The target is a bacterial antibiotic biosynthesis monooxygenase.

Target sequence: MPDATASKPRTASLSAGSPATPEASPLILETAILNVILGAEAEFEAAMTAARPLVAATPGFLWIEVRPCIETPGRYLLLVAWQSLEDHTIGFRQSDRYEPWRQALHHFYEPFPLVEHYGDSLFAPSKPGRSPRL

Starting minibinder sequence: HIPTLGELSAAERERMQRNLRAYQERLAYAQAKLARSQAALAADPGGGDAKTLRLLIEEYKFDIDELKEEIAKFD

The two are predicted to dock like this:
Amino acid sequence: MPDATASKPRTASLSAGSPATPEASPLILETAILNVILGAEAEFEAAMTAARPLVAATPGFLWIEVRPCIETPGRYLLLVAWQSLEDHTIGFRQSDRYEPWRQALHHFYEPFPLVEHYGDSLFAPSKPGRSPRL
Amino acid sequence: HIPTLGELSAAERERMQRNLRAYQERLAYAQAKLARSQAALAADPGGGDAKTLRLLIEEYKFDIDELKEEIAKFD
Repeated sequence: MPDATASKPRTASLSAGSPATPEASPLILETAILNVILGAEAEFEAAMTAARPLVAATPGFLWIEVRPCIETPGRYLLLVAWQSLEDHTIGFRQSDRYEPWRQALHHFYEPFPLVEHYGDSLFAPSKPGRSPRL
Repeated sequence: HIPTLGELSAAERERMQRNLRAYQERLAYAQAKLARSQAALAADPGGGDAKTLRLLIEEYKFDIDELKEEIAKFD
């Protein structure tokens, strides 16, 4: 059977030094607990889905998750990952996209959510997934 | 329009009082963070944290203004 492996590269420049160009890997994690008025969950979820492109269009946006709380109906965990703090605080919040986002979503919350930002995990990703070795 | 406390049911009054306390606590927290960040920036305006502190100071000012507006609705 023929081996279909890729052709050899003609040159491979291997540095003998360490791979010591550590990227600062600053994933900035924006967090909020969203307390949605009870009974408005389906409407909120539709509104959040429709509003997602507003935040996602921001330079430096990486991903967003909005997760319902298992213990508390109407409560959601918002997570937004940014390349930098200013991508959120200036790039999004001072953009033309912020006010439509606020108008689409703000009226669902009681009380208005507290937003905080977190830096890198204390635990570097040496085992990023769960391993079934056991 | 948030109604006055005298116009609300007991349950509605209790809910609004909880919300007001939450906003007041968050305001105090934001004001404390602003003060700490301003002090840190003043102590080392050319330090490695200065850019981050300036961003946070503006964020806290925005939050404080919003919280004051929400609190004012409760009279």

All structures and outcomes described here were predicted by a model, and none was measured in an experiment.

The first design carried R26N, in the binder's first helix, and the change was predicted to be neutral. The arginine had hydrogen-bonded to the backbone of target F112 and P113 while resting against L114. The shorter asparagine kept only the L114 contact, and binder Y29 settled against target E116. Those backbone bonds seemed dispensable, and the starting sequence remained the running best.

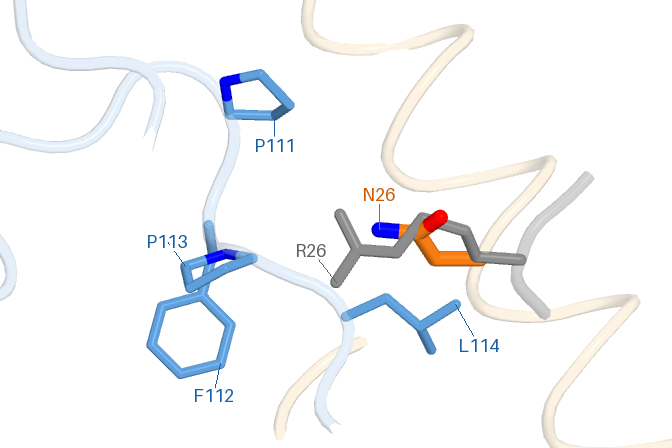
R26N beside target P111, F112, P113 and L114, with the old side chain in gray, the new one in orange and target residues in blue. Each close-up shows one of several predicted models, with close polar atoms joined by dashes; the text follows the consensus of the predictions, so the two can differ.

K33H, farther along the same helix, left computed binding about where it was. The lysine had only grazed target E116, and the histidine found no lasting partner, so there was probably little to lose. Binder E59 also stopped packing against target R93. The change was not kept.

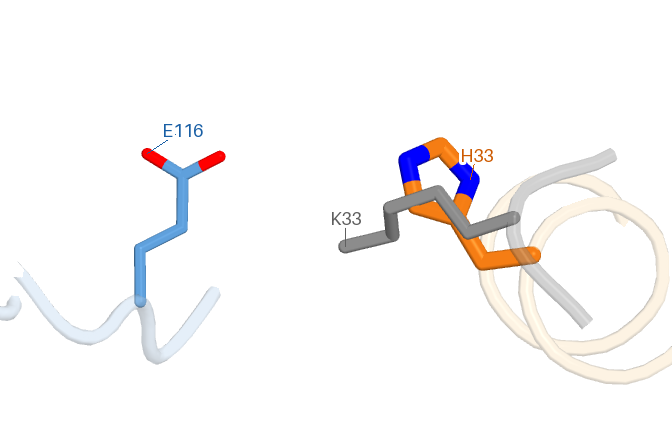
K33H shown with target E116.

With L55R, in the second helix, predicted affinity fell. The leucine had nestled against target L85, E86 and I90, a largely hydrophobic helical patch. The model could not place the new design reliably, so there were no new contacts to examine. A long, charged side chain may simply have fitted this patch poorly, even with an acid nearby. L55 stayed.

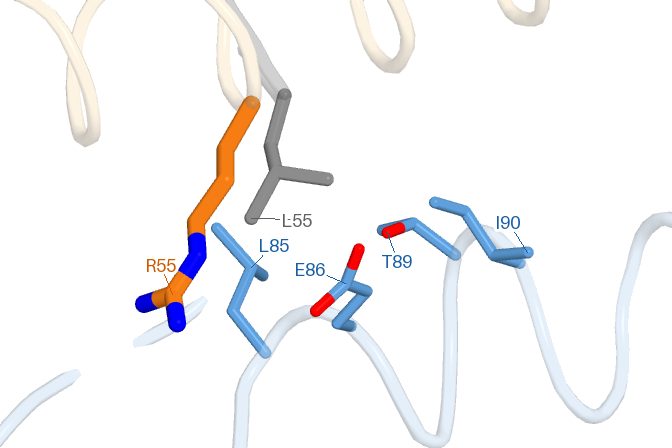
L55R with target L85, E86, T89 and I90.

E59H was favored by the calculation and became the running best. In the middle of the second helix, the glutamate had touched target T89 and formed a salt bridge with R93. Histidine kept the T89 contact, hydrogen-bonded to R93 and reached across to target V115 and H117, packing against both and bonding to the V115 backbone. Binder F62 and E66 also picked up contacts with target Y98. A ring that can both pack and hydrogen-bond apparently suited this spot better than an acid did.

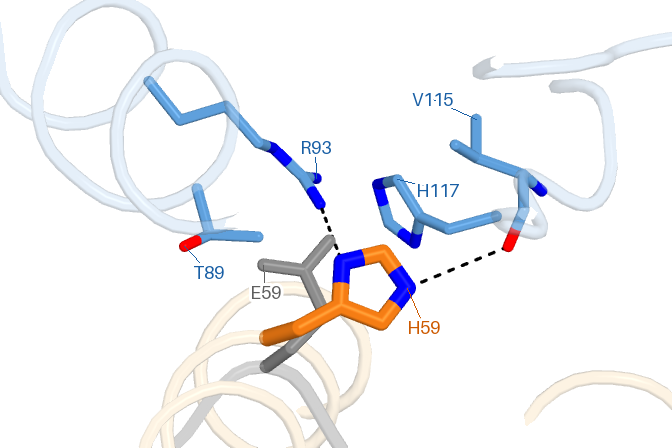
E59H among target T89, R93, V115 and H117.

On that background, E66F sent computed binding sharply down and was discarded. This second-helix glutamate had formed salt bridges with target R93 and R102 and a hydrogen bond with Y98. Phenylalanine can do neither, and the design had no dependable modelled placement. A bulky, nonpolar ring was probably a poor match for these polar groups.

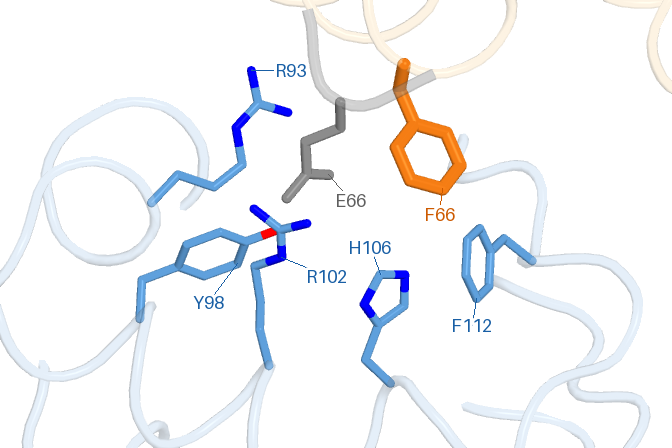
E66F with target R93, Y98, R102, H106 and F112.

Predicted affinity held steady with D63Q, one helical turn from binder H59. The aspartate's salt bridge to target R93 gave way to glutamine packing against V115, while binder R26 gained a contact with target P111. The gains may have offset the loss, or the bridge may have mattered little. The running best kept D63.

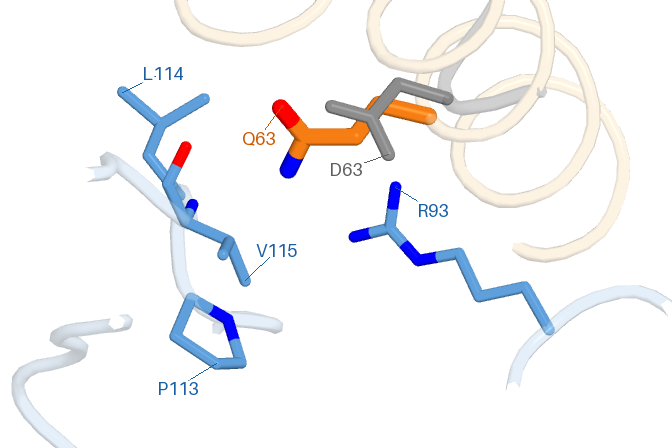
D63Q near target R93, P113, L114 and V115.

L67F raised predicted affinity and was carried forward. The leucine, on the second helix, had made no consistent contact with the target, whereas the phenylalanine reached L114 in a target loop. Binder E66 lost its hydrogen bond to target Y98, but covering more nonpolar surface with the larger ring plausibly outweighed that.

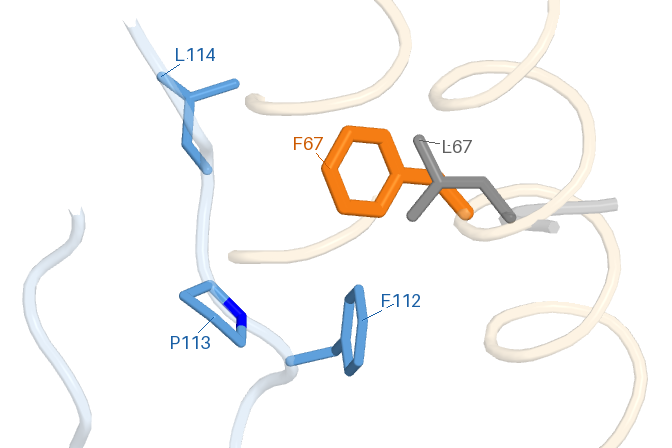
L67F beside target F112, P113 and L114.

The next design, E58I, was predicted to be beneficial. The glutamate had lacked a stable partner on the target, while isoleucine lay against target I90, which binder L55 also touched. This likely extended the second helix's hydrophobic contact with that patch. I58 joined H59 and F67 in the running best.

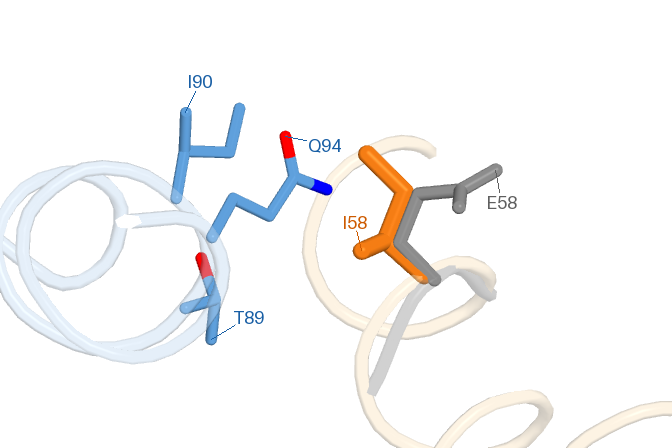
E58I with target T89, I90 and Q94.

E66Q made no appreciable difference to computed binding and was not adopted. Glutamine gave up the salt bridge to target R102, hydrogen-bonded to Y98 and stayed against F112. Binder E70 lost its hydrogen bond to target H106. Set beside E66F, this suggested that position 66 could do without its charge as long as the side chain remained polar and similar in size.

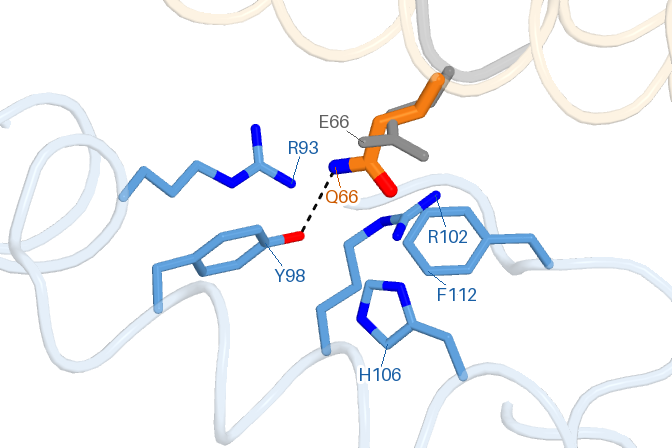
E66Q among target R93, Y98, R102, H106 and F112.

The calculation treated D63V as neutral. Valine only brushed target R93, where aspartate had made a salt bridge. Both an amide and a small hydrophobic residue had now replaced that bridge without a clear cost, implying that it contributed little. The running best was unchanged.

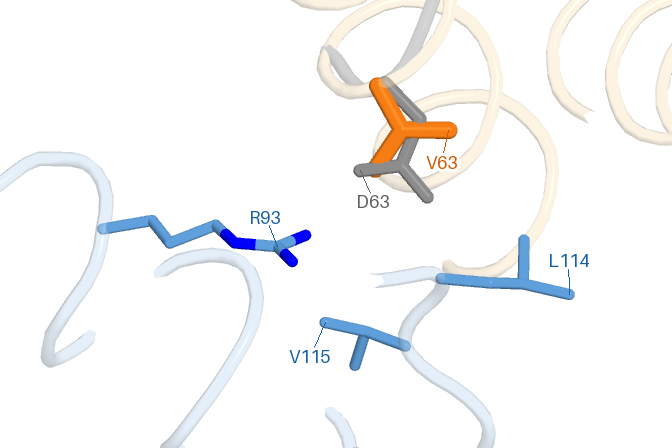
D63V near target R93, L114 and V115.

Predicted affinity decreased with Y29F+L56V+F62R+E69H, and the set was dropped. On the first helix, F29 still lay against target L114 and E116 but lacked the hydroxyl that had bonded to E116. On the second, V56 scarcely reached target L85, and H69 replaced a salt bridge to target R102 with a glancing contact. Binder F62 had rested on target R93 and Y98; arginine there bonded to the R93 backbone but brought like charges together. Elsewhere, binder Y60 gained a hydrogen bond to target E116, and binder H59 lost its bond to R93. No single change could be assigned the blame.

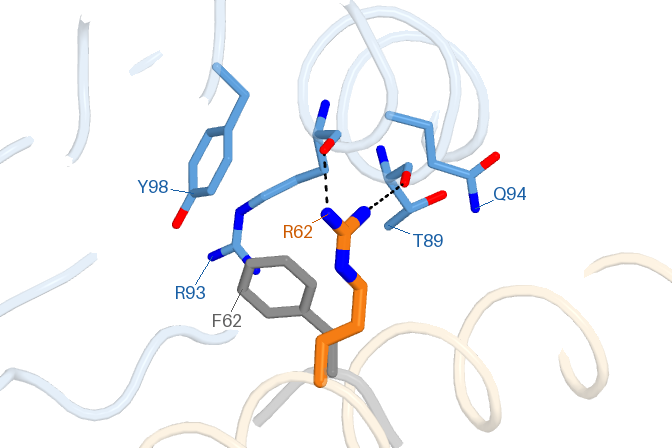
F62R with target T89, R93, Q94 and Y98.

N19Y+Y23I+D63R+E70T was strongly disfavored by the calculation. In the running best, binder N19 had hydrogen-bonded to target E110, and binder Y23 had lain against target P111 and F112, bonding to the latter's backbone. On the second helix, D63 had paired with target R93 and E70 with target H106. The new design could not be docked with any certainty, leaving the cause unresolved, though disturbing both helices at once may have been too much. It was set aside.

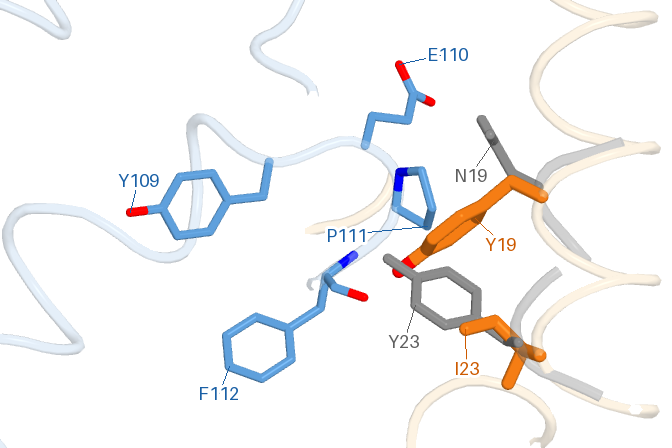
N19Y and Y23I, with the variant laid onto the earlier design's pose, beside target Y109, E110, P111 and F112.

For A22W+R26Y+Y29S+F62M, predicted affinity fell steeply. W22 touched target P111, as alanine had. Y26 kept target L114 but lost the arginine's contact with P111 and its bond to the F112 backbone. The small S29 let go of target L114 and E116, and M62 held on to target R93 but not Y98. New salt bridges, from binder K33 to target E116 and binder E66 to target R93, did not rescue the design, and it was dropped. Thinner aromatic packing at positions 29 and 62 was a plausible cause, but neither change was tested alone.

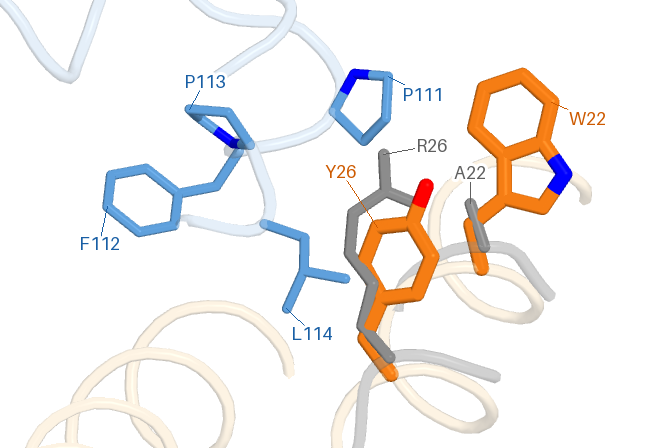
R26Y and A22W with target P111, F112, P113 and L114.

Computed binding went up with Y23L, which entered the running best. Leucine kept this first-helix position against target P111 but gave up the tyrosine's packing and backbone bond with F112. Binder N19 also lost its hydrogen bond to target E110, and binder E66 and E69 lost their salt bridges to target R102. These contacts, all losses, did not explain the improvement.

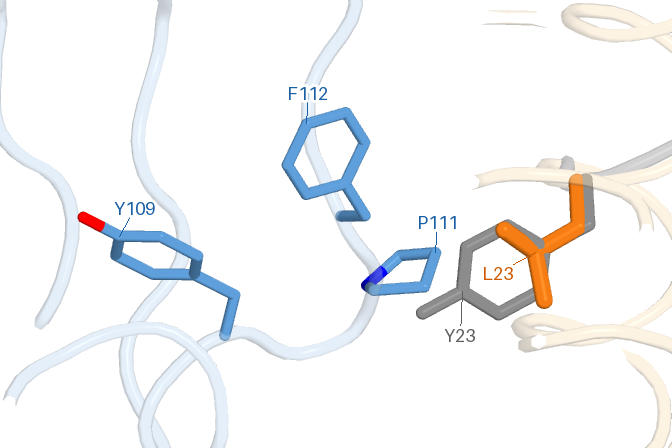
Y23L beside target Y109, P111 and F112.

R36E, a charge reversal on the first helix, was predicted to be neutral and was not kept. Neither side chain engaged the target in a sustained way, which probably explained the indifference. The salt bridges from binder E66 and E69 to target R102 reappeared without evident benefit.

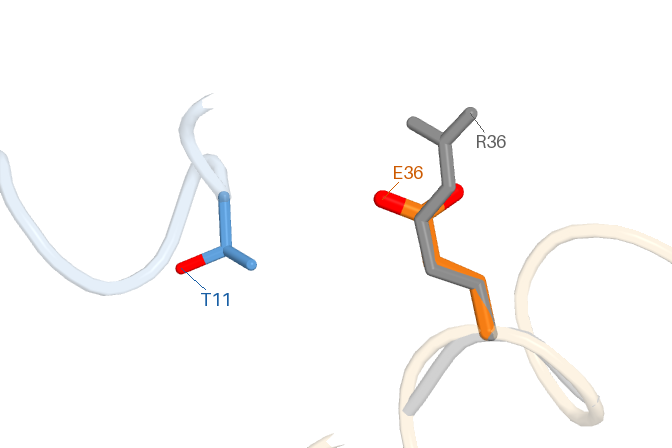
R36E, with the old binder laid onto the new pose, shown with target T11.

I58L had essentially no effect on predicted affinity, so isoleucine stayed. Leucine leaned on target I90 just as isoleucine had, suggesting that hydrophobic character counted for more here than the exact branching. Binder E66 and E69 again regained their bridges to target R102.

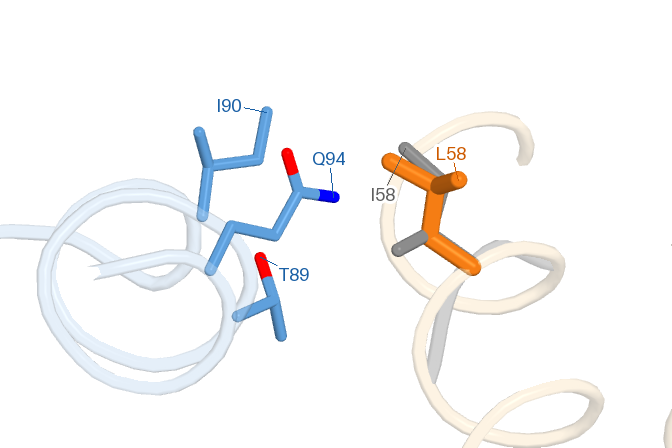
I58L with target T89, I90 and Q94.

With N19S, computed binding stayed level, and the running best stood. The first-helix asparagine had been touching target E110, and serine touched neighboring P111 instead. Binder E66 and E69 paired with target R102, while binder K73 brought a like charge close to it. Position 19 appeared to tolerate a smaller polar residue.

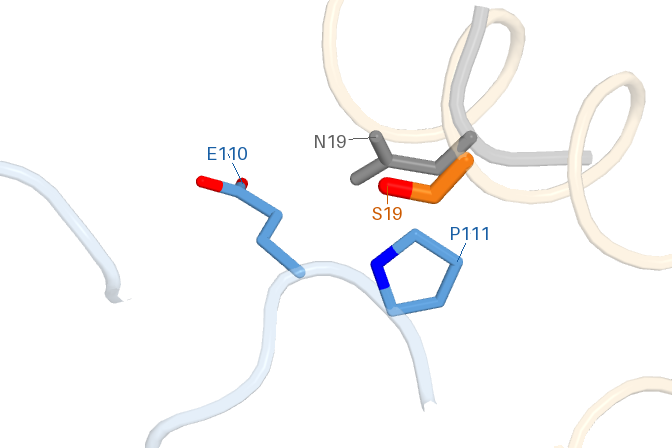
N19S near target E110 and P111.

L55N was neither favored nor disfavored by the calculation. Asparagine stayed against target L85 and E86, lost I90 and added a hydrogen bond to T89, and the binder's bridges to target R102 returned here too. Since a compact polar residue was acceptable, the earlier trouble with arginine more likely came from length or charge than from polarity alone. Leucine was retained.

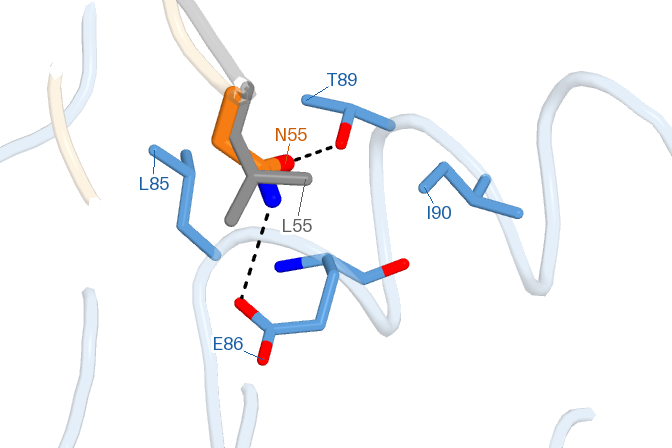
L55N with target L85, E86, T89 and I90.

Predicted affinity increased with L23I+R26N+D63R+K68R, making it the running best. I23 kept the contact with target P111. N26 preserved the bond to the target's F112 backbone and the contact with L114, though it no longer touched P111 or P113. Position 68 made no lasting target contact before or after.

The largest shift in contacts came at binder position 63. Arginine gave up the salt bridge and sat near the like charge of target R93, yet it packed along R93, F112 and V115 and hydrogen-bonded to the P113 backbone. Binder H59 also gained packing against target T89, and binder E70 against target F112. The arginine's reach may have outweighed the repulsion, but no design isolated its contribution. I23 and R63 had both appeared in a strongly disfavored combination, a reminder that a group's outcome need not apply to each member.

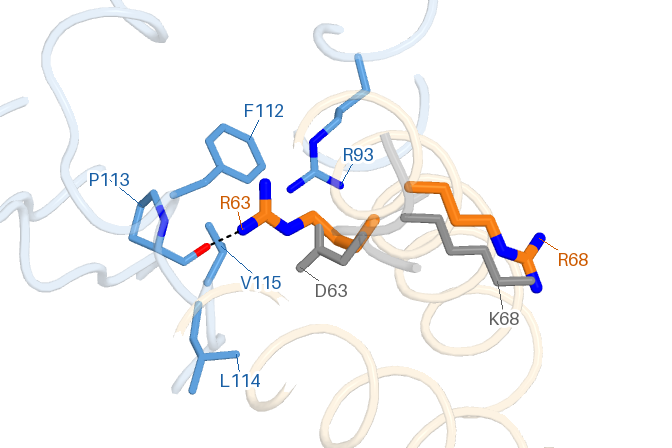
D63R and K68R with target R93, F112, P113, L114 and V115.

That design was the best overall, with predicted affinity far above that of the starting sequence, from which it differed by Y23I+R26N+E58I+E59H+D63R+L67F+K68R.

Final minibinder sequence: HIPTLGELSAAERERMQRNLRAIQENLAYAQAKLARSQAALAADPGGGDAKTLRLLIIHYKFRIDEFREEIAKFD

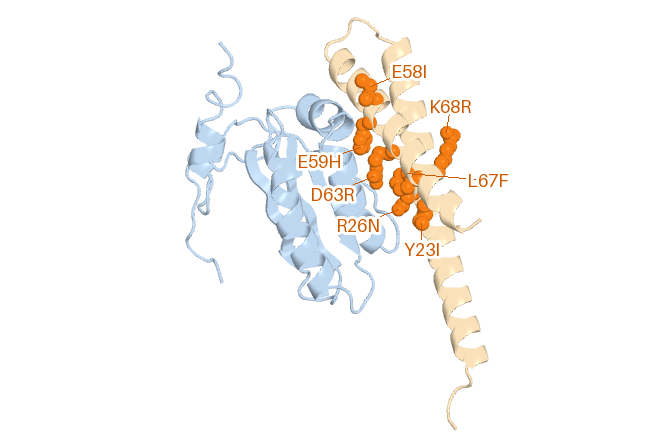
The whole final complex, with the target in pale blue, the binder in pale orange and side chains that differ from the start as orange spheres.

Against this target, the predictions favored a binder whose second helix spanned the target's helical face, from L85 to R102, and its extended stretch from F112 to H117. The best-supported choices were a histidine at binder position 59 that both packed and hydrogen-bonded, an aliphatic residue at 58 against target I90, and phenylalanine at 67 against the target loop. On the first helix, they favored an aliphatic residue at 23 against target P111 and accepted arginine or asparagine at 26, either of which could bond to the loop's backbone.

Binder position 55 accepted leucine or asparagine, and 66 accepted glutamate or glutamine. Position 63 was permissive, with arginine favored only as part of a combination. The aromatic residues at 29 and 62 looked worth keeping, although that evidence also came from grouped changes. The predictions argued against arginine at 55 and, strongly, against phenylalanine at 66. Overall, they tended to reward added packing, while several salt bridges came and went with little effect on computed binding.